The target was carbon monoxide dehydrogenase subunit G from a Trueperaceae bacterium.

Target sequence: MKLNYDGQEQINADYDAVWAFINNPEKVAKCLPDVEKLEITGDKSFTAHVKVGVGPVRGRFKFDVGLEPDAENNKMNVNLRGGGLGTAIDLTAGANIAQQQEQTQLDWQGEAVVRGPAATVGARVLDRKARELITHVFAEVKRNIDEEQA

Starting nanobody (VHH) sequence, numbered sequentially: QVQLVESGGGLVQAGGSLRLSCTASGRTSSLRNVAWFRQAPGKERDRVSAIFLSTGTAWYHDSVKGRFTISRDNAKNTVYLQMNSLKPEDTAVYYCAARDRGGSVTASSYDYWGQGTQVTVSS

This is the structural model for those sequences.
Amino acid sequence: MKLNYDGQEQINADYDAVWAFINNPEKVAKCLPDVEKLEITGDKSFTAHVKVGVGPVRGRFKFDVGLEPDAENNKMNVNLRGGGLGTAIDLTAGANIAQQQEQTQLDWQGEAVVRGPAATVGARVLDRKARELITHVFAEVKRNIDEEQA
Amino acid sequence: QVQLVESGGGLVQAGGSLRLSCTASGRTSSLRNVAWFRQAPGKERDRVSAIFLSTGTAWYHDSVKGRFTISRDNAKNTVYLQMNSLKPEDTAVYYCAARDRGGSVTASSYDYWGQGTQVTVSS
């Protein structure tokens, strides 16, 4: 099952502060919800073990995450691959980053491919869960950047 | 609250062009994204293009890339869809839709809708 999302976030910090934050895999990984274990696996990569559920499918999942910055085009690309409980998930996402006056805008998009039991709950249930996860991640990004500016 | 009004639909021969307009009124300051959807008979509403109002960043479905151009005039609260090189398969009711947050690319993530405007492309 393929699912597509996009949106825009405003972050109350300048471009350089946002860019530095999103290029740090440890800081990005701490923005994920319900993380039980994190392993930094490279300069721009990490593995996360999370406890997550959608409908009747709940349990522990393992994800390998790669950050692929494209500084020349002011873009961050992200790939995520993993799963659990017979479910497989592949995510490809990107964000264009631009300074807008005193803030930074992120115009983001993502495509997720979900296979296995979690896909059977249907797109409406998955979309609701995705909105919750996206909201959490960006709320944590904004909160952590605000704390670094203090 | 927010009202969206489309205009510019009509009948055109294949290869022709049309420009759709969507004007927003009411409490428009919270709107972040405006999209054009289309619905052919017996089909679901599919997003064909979208624009982020603050930056002008645009998105296009692969089936319309290179032929359609979305643009905005924030001072007039208006979004345009320039449709060039039209094909019979572009025949549909076109809807303007808007939202104030991110979400799926499907119609369910959009809160405000226009009445729709018919576009018919003849052979």
């Amino acid at each position: 099952m393929k699912l597509n999302y996009d949106g825009q976030e405003q972050i109350n910090a300048d471009y350089d502060a946002v860019w530095a934050f999103i290029n740090n895999p440890e800081k990005v990984a701490k923005c994920l919800p319900d993380v039980e274990k994190l392993e930094i696996t490279g300069d721009k990569s990490f593995t996360a073990h999370v406890k997550v559920g959608v409908g009747p499918v709940r349990g522990r999942f393992k994800f390998d995450v790669g950050l692929e910055p494209d500084a020349e085009n002011n873009k961050m690309n992200v790939n995520l691959r993993g799963g659990g409980l017979g479910t497989a998930i592949d995510l490809t996402a990107g964000a264009n980053i631009a300074q807008q006056q005193e803030q930074t805008q992120l115009d983001w998009q993502g495509e997720a491919v979900v296979r296995g039991p979690a896909a059977t709950v249907g797109a409406r249930v998955l979309d609701r869960k995705a909105r919750e996860l996206i909201t959490h991640v960006f709320a944590e990004v904004k909160r952590n950047i605000d704390e670094e500016q203090a | 609250q927010v009202q969206l009004v489309e205009s510019g639909g009509g009948l055109v021969q294949a290869g022709g062009s049309l420009r759709l307009s969507c004007t927003a009124s009411g409490r428009t300051s919270s709107l972040r994204n405006v999209a054009w959807f289309r619905q052919a008979p017996g089909k679901e509403r599919d997003r064909v293009s979208a624009i982020f109002l603050s930056t002008g960043t645009a998105w296009y479905h692969d089936s319309v890339k290179g032929r359609f151009t979305i643009s905005r005039d924030n001072a007039k609260n208006t979004v345009y869809l320039q449709m060039n090189s039209l094909k019979p398969e572009d025949t549909a009711v076109y809807y303007c839709a808007a939202r104030d947050r991110g979400g799926s690319v499907t119609a369910s993530s959009y809160d405000y809708w226009g009445q729709g405007t018919q576009v018919t492309v003849s052979s």

All structures and outcomes described here were computed, and none was verified by experiment.

## Round 1: Gly102Pro + Val105Thr

Predicted affinity improved with the CDR3 substitutions Gly102Pro + Val105Thr. Gly102 had only grazed the target, whereas Pro102 rested against target strand residues Gly7 and Trp108. Thr105 kept the backbone hydrogen bond and packing that valine had made with target Asn4, but lost contact with target Tyr5. Proline may have added contact surface and stiffened the loop, although the two effects were not separated. Both substitutions entered the working design.

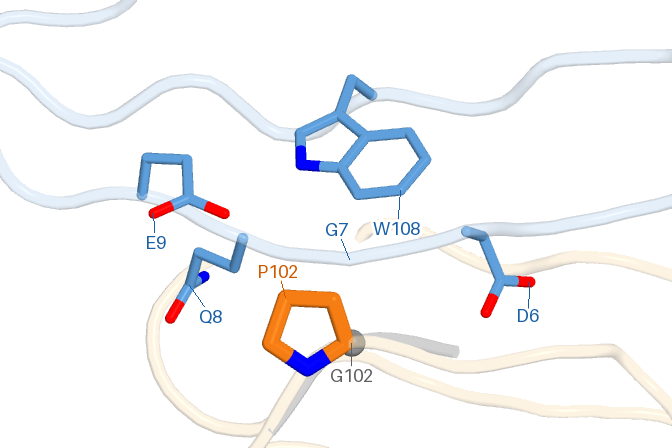
Gly102Pro near target Gly7 and Trp108, with the old residue in gray, the new side chain in orange and target residues in blue. Dashes in these pictures mark polar contacts in a single prediction; only those that persist from model to model count as bonds in the text.

## Round 2: Arg99Tyr

Compared with the working design, the binder carrying Arg99Tyr showed a large loss of predicted affinity. In CDR3, Arg99 had held target Asp6 through both a salt bridge and a hydrogen bond to its backbone. The variant could not be placed reliably on the target, probably because a neutral aromatic ring cannot replace that charge pairing. Arg99 was retained.

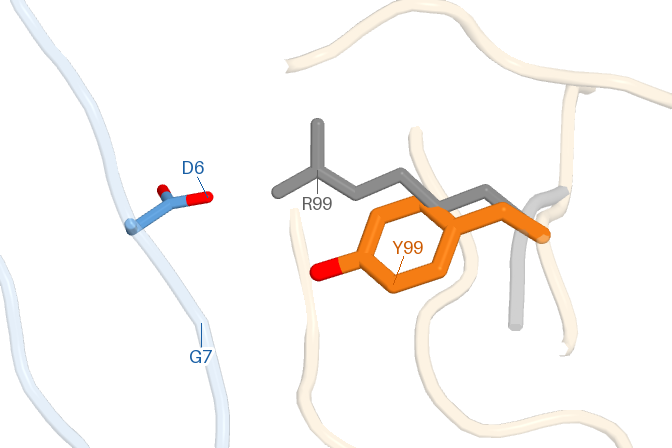
Arg99Tyr laid onto the earlier design's pose, beside target Asp6 and Gly7.

## Round 3: Arg99Ser + Thr105Val

The Arg99Ser + Thr105Val binder was predicted to underperform the working design by a wide margin. No dependable complex emerged. Serine is uncharged and too short to reproduce the hold of Arg99 on target Asp6, while valine at binder position 105 had paired with target Asn4 in the starting design. Loss of the arginine was thus a plausible cause, though this round did not isolate it. Neither substitution was kept.

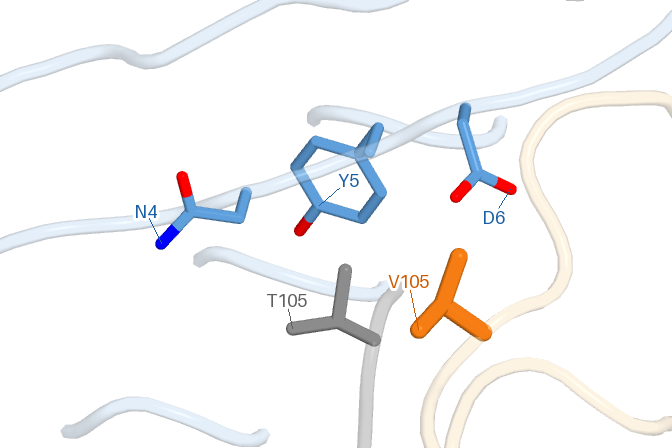
Thr105Val beside target Asn4, Tyr5 and Asp6.

## Round 4: Ser54Arg

Against the target, the Ser54Arg variant was computed to perform worse than the working design. In CDR2, Ser54 had hydrogen-bonded to target Gln8 and Gln105, and the longer arginine bonded to target Gln10 instead. Binder Thr55 gained a hydrogen bond to target Gln8, but binder Phe52 lost its packing against target Asp107. A short hydroxyl side chain appeared better suited to bridging the two glutamines, and Ser54 stayed.

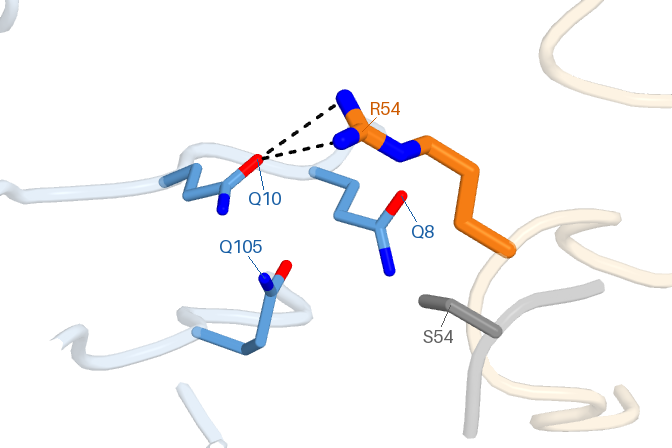
Ser54Arg with target Gln8, Gln10 and Gln105.

## Round 5: Gly103Asn

For Gly103Asn, modelled binding was greatly weakened relative to the working design. Gly103 in CDR3 had formed a main-chain hydrogen bond with the backbone of target Asp6, and the variant had no well-defined binding mode. Having no side chain, glycine may allow a close approach or a loop geometry that larger residues disfavor. The substitution was dropped.

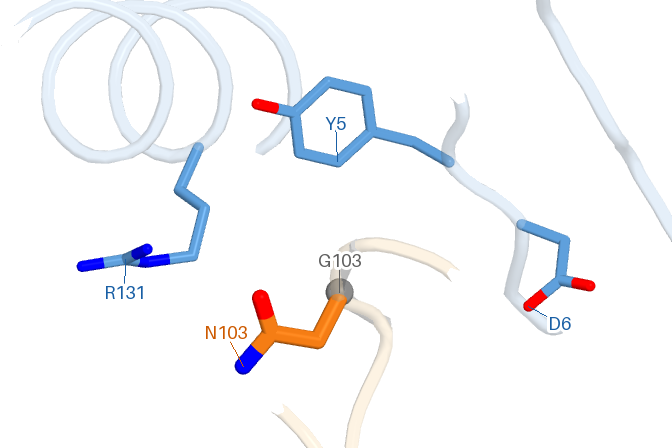
Gly103Asn with target Tyr5, Asp6 and Arg131.

## Round 6: Ser104Val

Variant Ser104Val, evaluated against the target, gave a large loss in predicted affinity. Ser104 had lain against target Tyr5, between the two CDR3 residues that paired backbone to backbone with the target strand. With valine, the position of the binder became uncertain. Branching so near the main chain may have disturbed that pairing, and valine was not adopted.

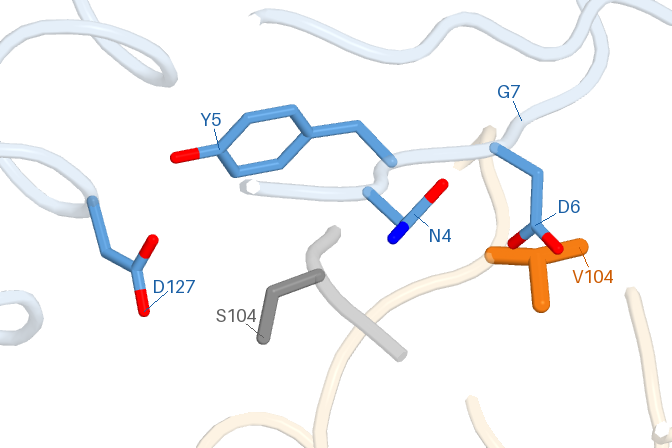
Ser104Val superimposed on the earlier design's pose, near target Asn4, Tyr5, Asp6 and Asp127.

## Round 7: Pro102Leu

Predicted affinity was compromised by Pro102Leu. Leucine kept the contact with target Trp108 and reached Arg131 on a target helix, but gave up the packing that proline had made against target Gly7. The compact ring probably fitted the strand more closely or held CDR3 in a more suitable shape. Pro102 remained in the working design.

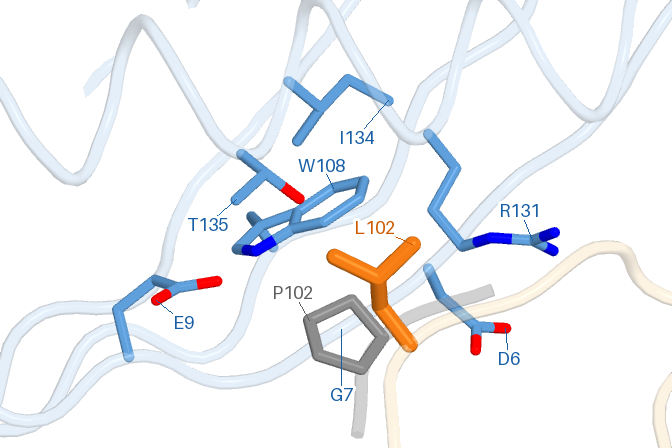
Pro102Leu with target Gly7, Trp108, Arg131 and neighboring residues.

## Round 8: Ser104Arg

Compared with the working design, the binder carrying Ser104Arg showed a gain in predicted affinity. Arginine preserved the contact with target Tyr5 and extended to Asp127 on a target helix, while binder Thr105 also came to rest against target Tyr5. A long side chain, slender near the backbone, seemed able to span strand and helix. Its positive charge may have suited the aspartate, although no salt bridge was modelled. Ser104Arg was carried forward.

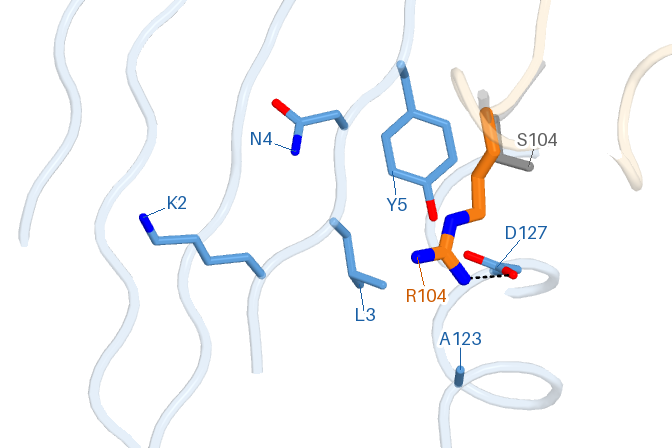
Ser104Arg near target Tyr5, Ala123 and Asp127.

## Round 9: Arg104Trp

The Arg104Trp binder was predicted to fall far short of the working design. Arg104 had lain along target Tyr5 and Asp127, whereas the tryptophan variant yielded no trustworthy arrangement. Size alone evidently did not suffice, and the rigid, neutral indole may have been unable to follow the path of the flexible arginine. Arg104 was kept.

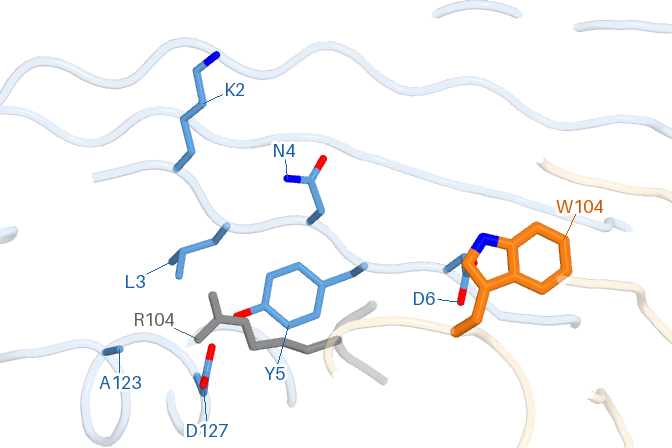
Arg104Trp laid onto the earlier design's pose, near target Tyr5, Ala123 and Asp127.

## Round 10: Arg99Val

Against the target, the Arg99Val variant was computed to perform far worse than the working design. A small hydrophobic side chain could supply neither the salt bridge nor the hydrogen bond to target Asp6, and the complex was left poorly defined. Together with the tyrosine result, this suggested a need for positive charge and reach at binder position 99. The substitution was discarded.

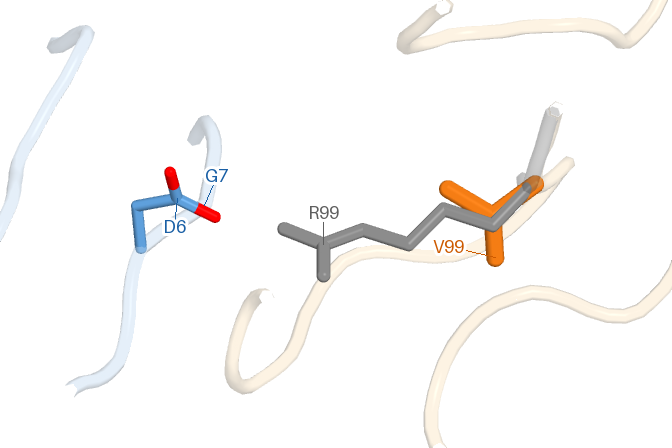
Arg99Val superimposed on the earlier design's pose, beside target Asp6 and Gly7.

## Round 11: Arg104Lys + Thr105Tyr

For Arg104Lys + Thr105Tyr, modelled binding was much weaker than that of the working design. The original pair had contacted target Asn4, Tyr5 and Asp127, and the variant could not be positioned with confidence. Lysine kept the charge but lacked the flat guanidinium group, while tyrosine added bulk where the two backbones paired. Either or both could have been responsible, and neither was retained.

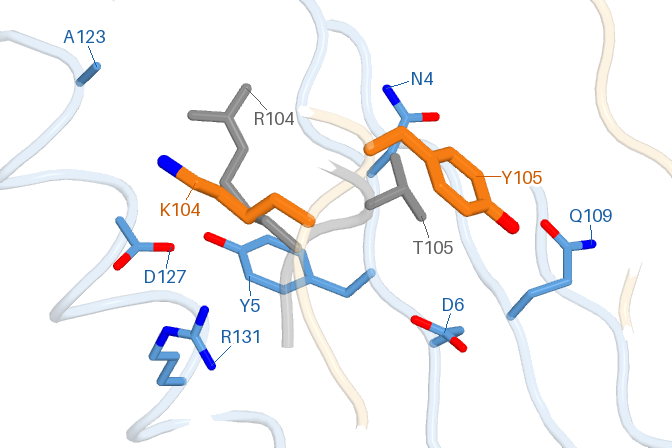
Arg104Lys + Thr105Tyr near target Asn4, Tyr5 and Asp127.

## Round 12: Ser54Lys + Thr55Val

Variant Ser54Lys + Thr55Val gave a large loss in expected affinity. Binder Ser54 had hydrogen-bonded to target Gln8 and Gln105, and binder Thr55 to target Asp107. The substitutions removed both hydroxyl groups from this polar patch, which may explain why no reliable complex was obtained. Their individual effects were not resolved, and the working design was unchanged.

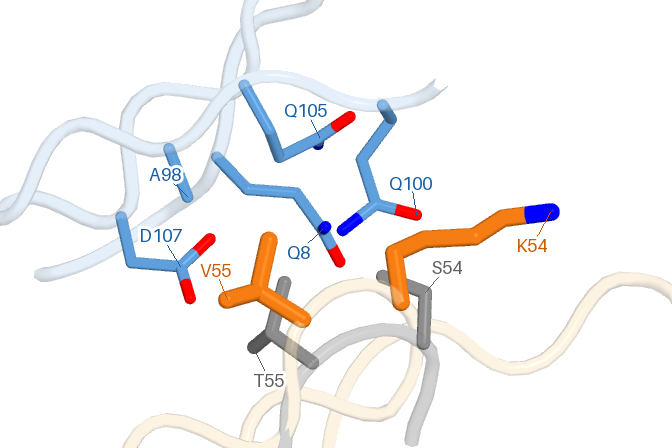
Ser54Lys + Thr55Val near target Gln8, Gln100, Gln105 and Asp107.

## Round 13: Gly103Asn

Gly103Asn, now made alongside Arg104, severely compromised predicted affinity. Gly103 had still paired with the backbone of target Asp6, and the variant again lacked a credible placement. The added contact from binder Arg104 apparently could not offset an asparagine at this position, so glycine stayed.

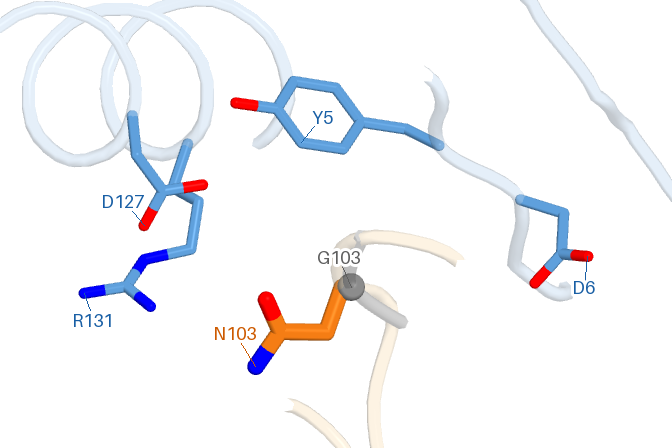
Gly103Asn with target Tyr5, Asp6, Asp127 and Arg131.

## Round 14: Gly103Asp

Compared with the working design, the binder carrying Gly103Asp showed a loss of predicted affinity. Asp103 only brushed the target, and the main-chain hydrogen bond with target Asp6 passed to binder Arg104. Binder Arg99 lost its bond to the backbone of that aspartate, and binder Pro102 came away from target Gly7 and Trp108. New contacts of binder Thr57 and Trp59 with target Asn96 and Gln109, respectively, did not compensate.

The rearrangement suggested that a side chain at position 103 displaced CDR3, although the contacts did not explain why aspartate cost less than asparagine. The substitution was not kept.

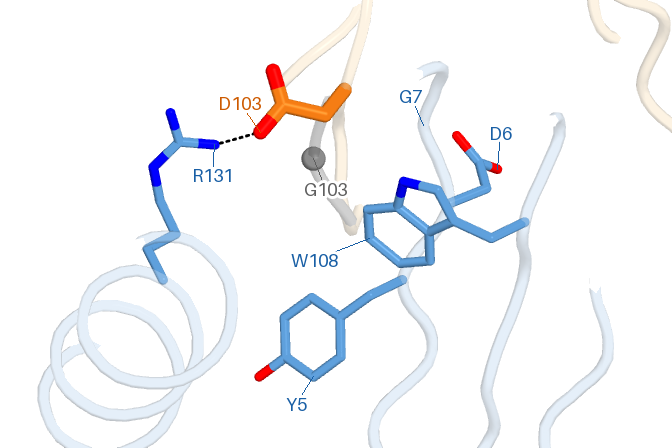
Gly103Asp near target Asp6, Gly7 and Trp108.

## Round 15: Arg32Gln

The Arg32Gln binder was predicted to outperform the working design. In CDR1, Arg32 had made only marginal contact with target Gln8, whereas Gln32 settled against that residue and hydrogen-bonded to its backbone. The shorter, neutral amide probably matched the distance to the strand better. Arg32Gln joined the working design.

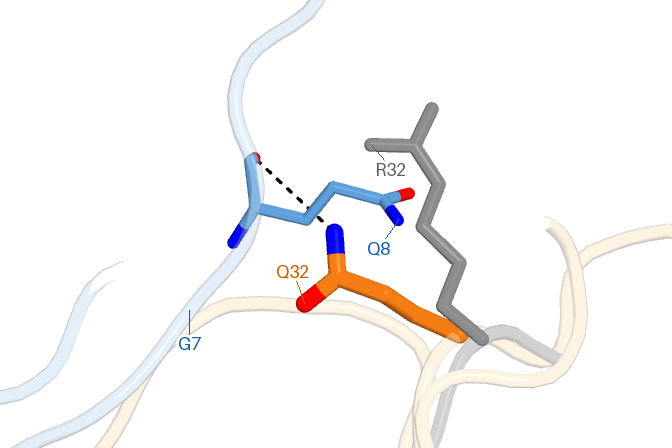
Arg32Gln beside target Gly7 and Gln8.

## Round 16: Ser29Phe

Against the target, the Ser29Phe variant was computed to perform about on par with the working design. Neither residue made a persistent target contact from this CDR1 position, so the aromatic ring presumably had nothing to engage. Ser29 was retained.

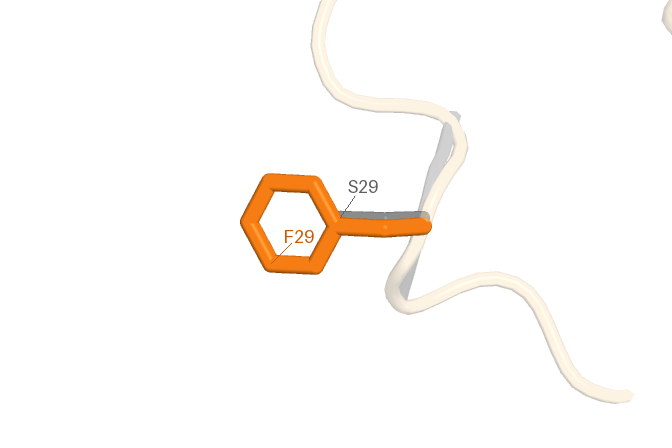
Ser29Phe, with no target residue close enough to be drawn.

## Round 17: Asn33Gln

For Asn33Gln, modelled binding improved relative to the working design. Asn33 in CDR1 had scarcely reached target Asp6, whereas Gln33 formed a hydrogen bond to it. One extra methylene group apparently brought the same amide chemistry within range. The substitution was carried forward.

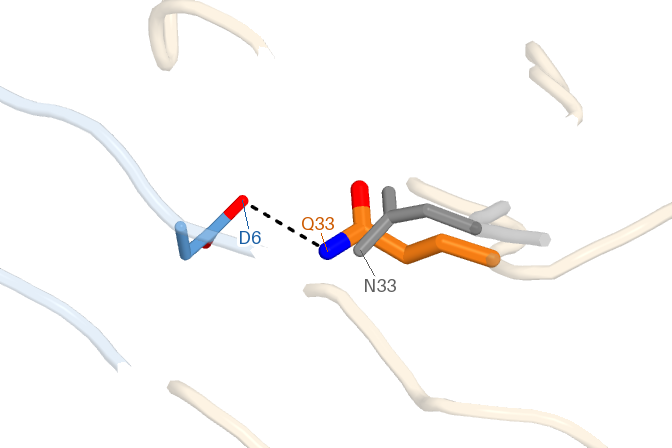
Asn33Gln beside target Asp6.

## Final design and target preferences

The best design combined Arg32Gln + Asn33Gln + Gly102Pro + Ser104Arg + Val105Thr. It had a confidently modelled interface and was predicted to bind far better than the starting nanobody.

Final sequence: QVQLVESGGGLVQAGGSLRLSCTASGRTSSLQQVAWFRQAPGKERDRVSAIFLSTGTAWYHDSVKGRFTISRDNAKNTVYLQMNSLKPEDTAVYYCAARDRPGRTTASSYDYWGQGTQVTVSS

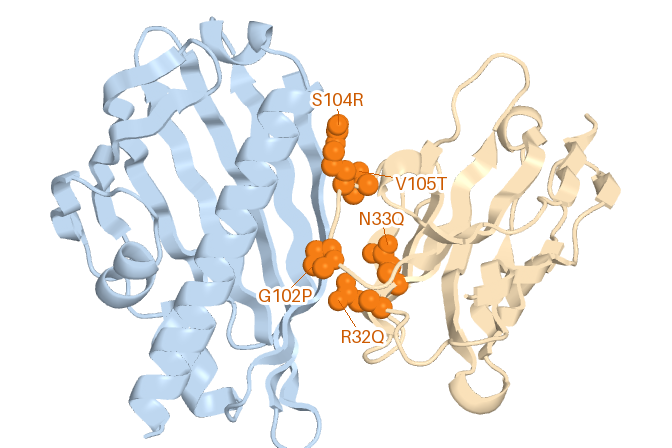
The final complex, with the target in pale blue, the binder in pale orange and side chains that differ from the start as orange spheres.

The predictions favored a binder that followed the target strand from Asn4 to Gln8 and surrounded its Asp6 with positive charges and hydrogen-bond donors. Binder Arg99 and framework Arg47, which was never varied, supplied the salt bridges. Glutamines at binder positions 32 and 33 added hydrogen bonds to target Gln8 and Asp6, respectively.

In CDR3, the preferred arrangement had a compact proline at 102 against target Gly7 and Trp108, glycine at 103 for backbone pairing, and arginine at 104 spanning target Tyr5 and Asp127. Threonine or valine at 105 supported the backbone bond to target Asn4. In CDR2, the unvaried Phe52 provided aromatic packing, and small hydroxyl side chains at 54, 55 and 57 met target Gln8, Gln105 and Asp107.

The predictions disfavored replacing binder Arg99 or Gly103, or placing leucine at 102, valine or tryptophan at 104, or arginine at 54. The pairs Arg104Lys + Thr105Tyr and Ser54Lys + Thr55Val were also strongly disfavored, and an aromatic ring at position 29, away from the interface, brought no clear predicted benefit.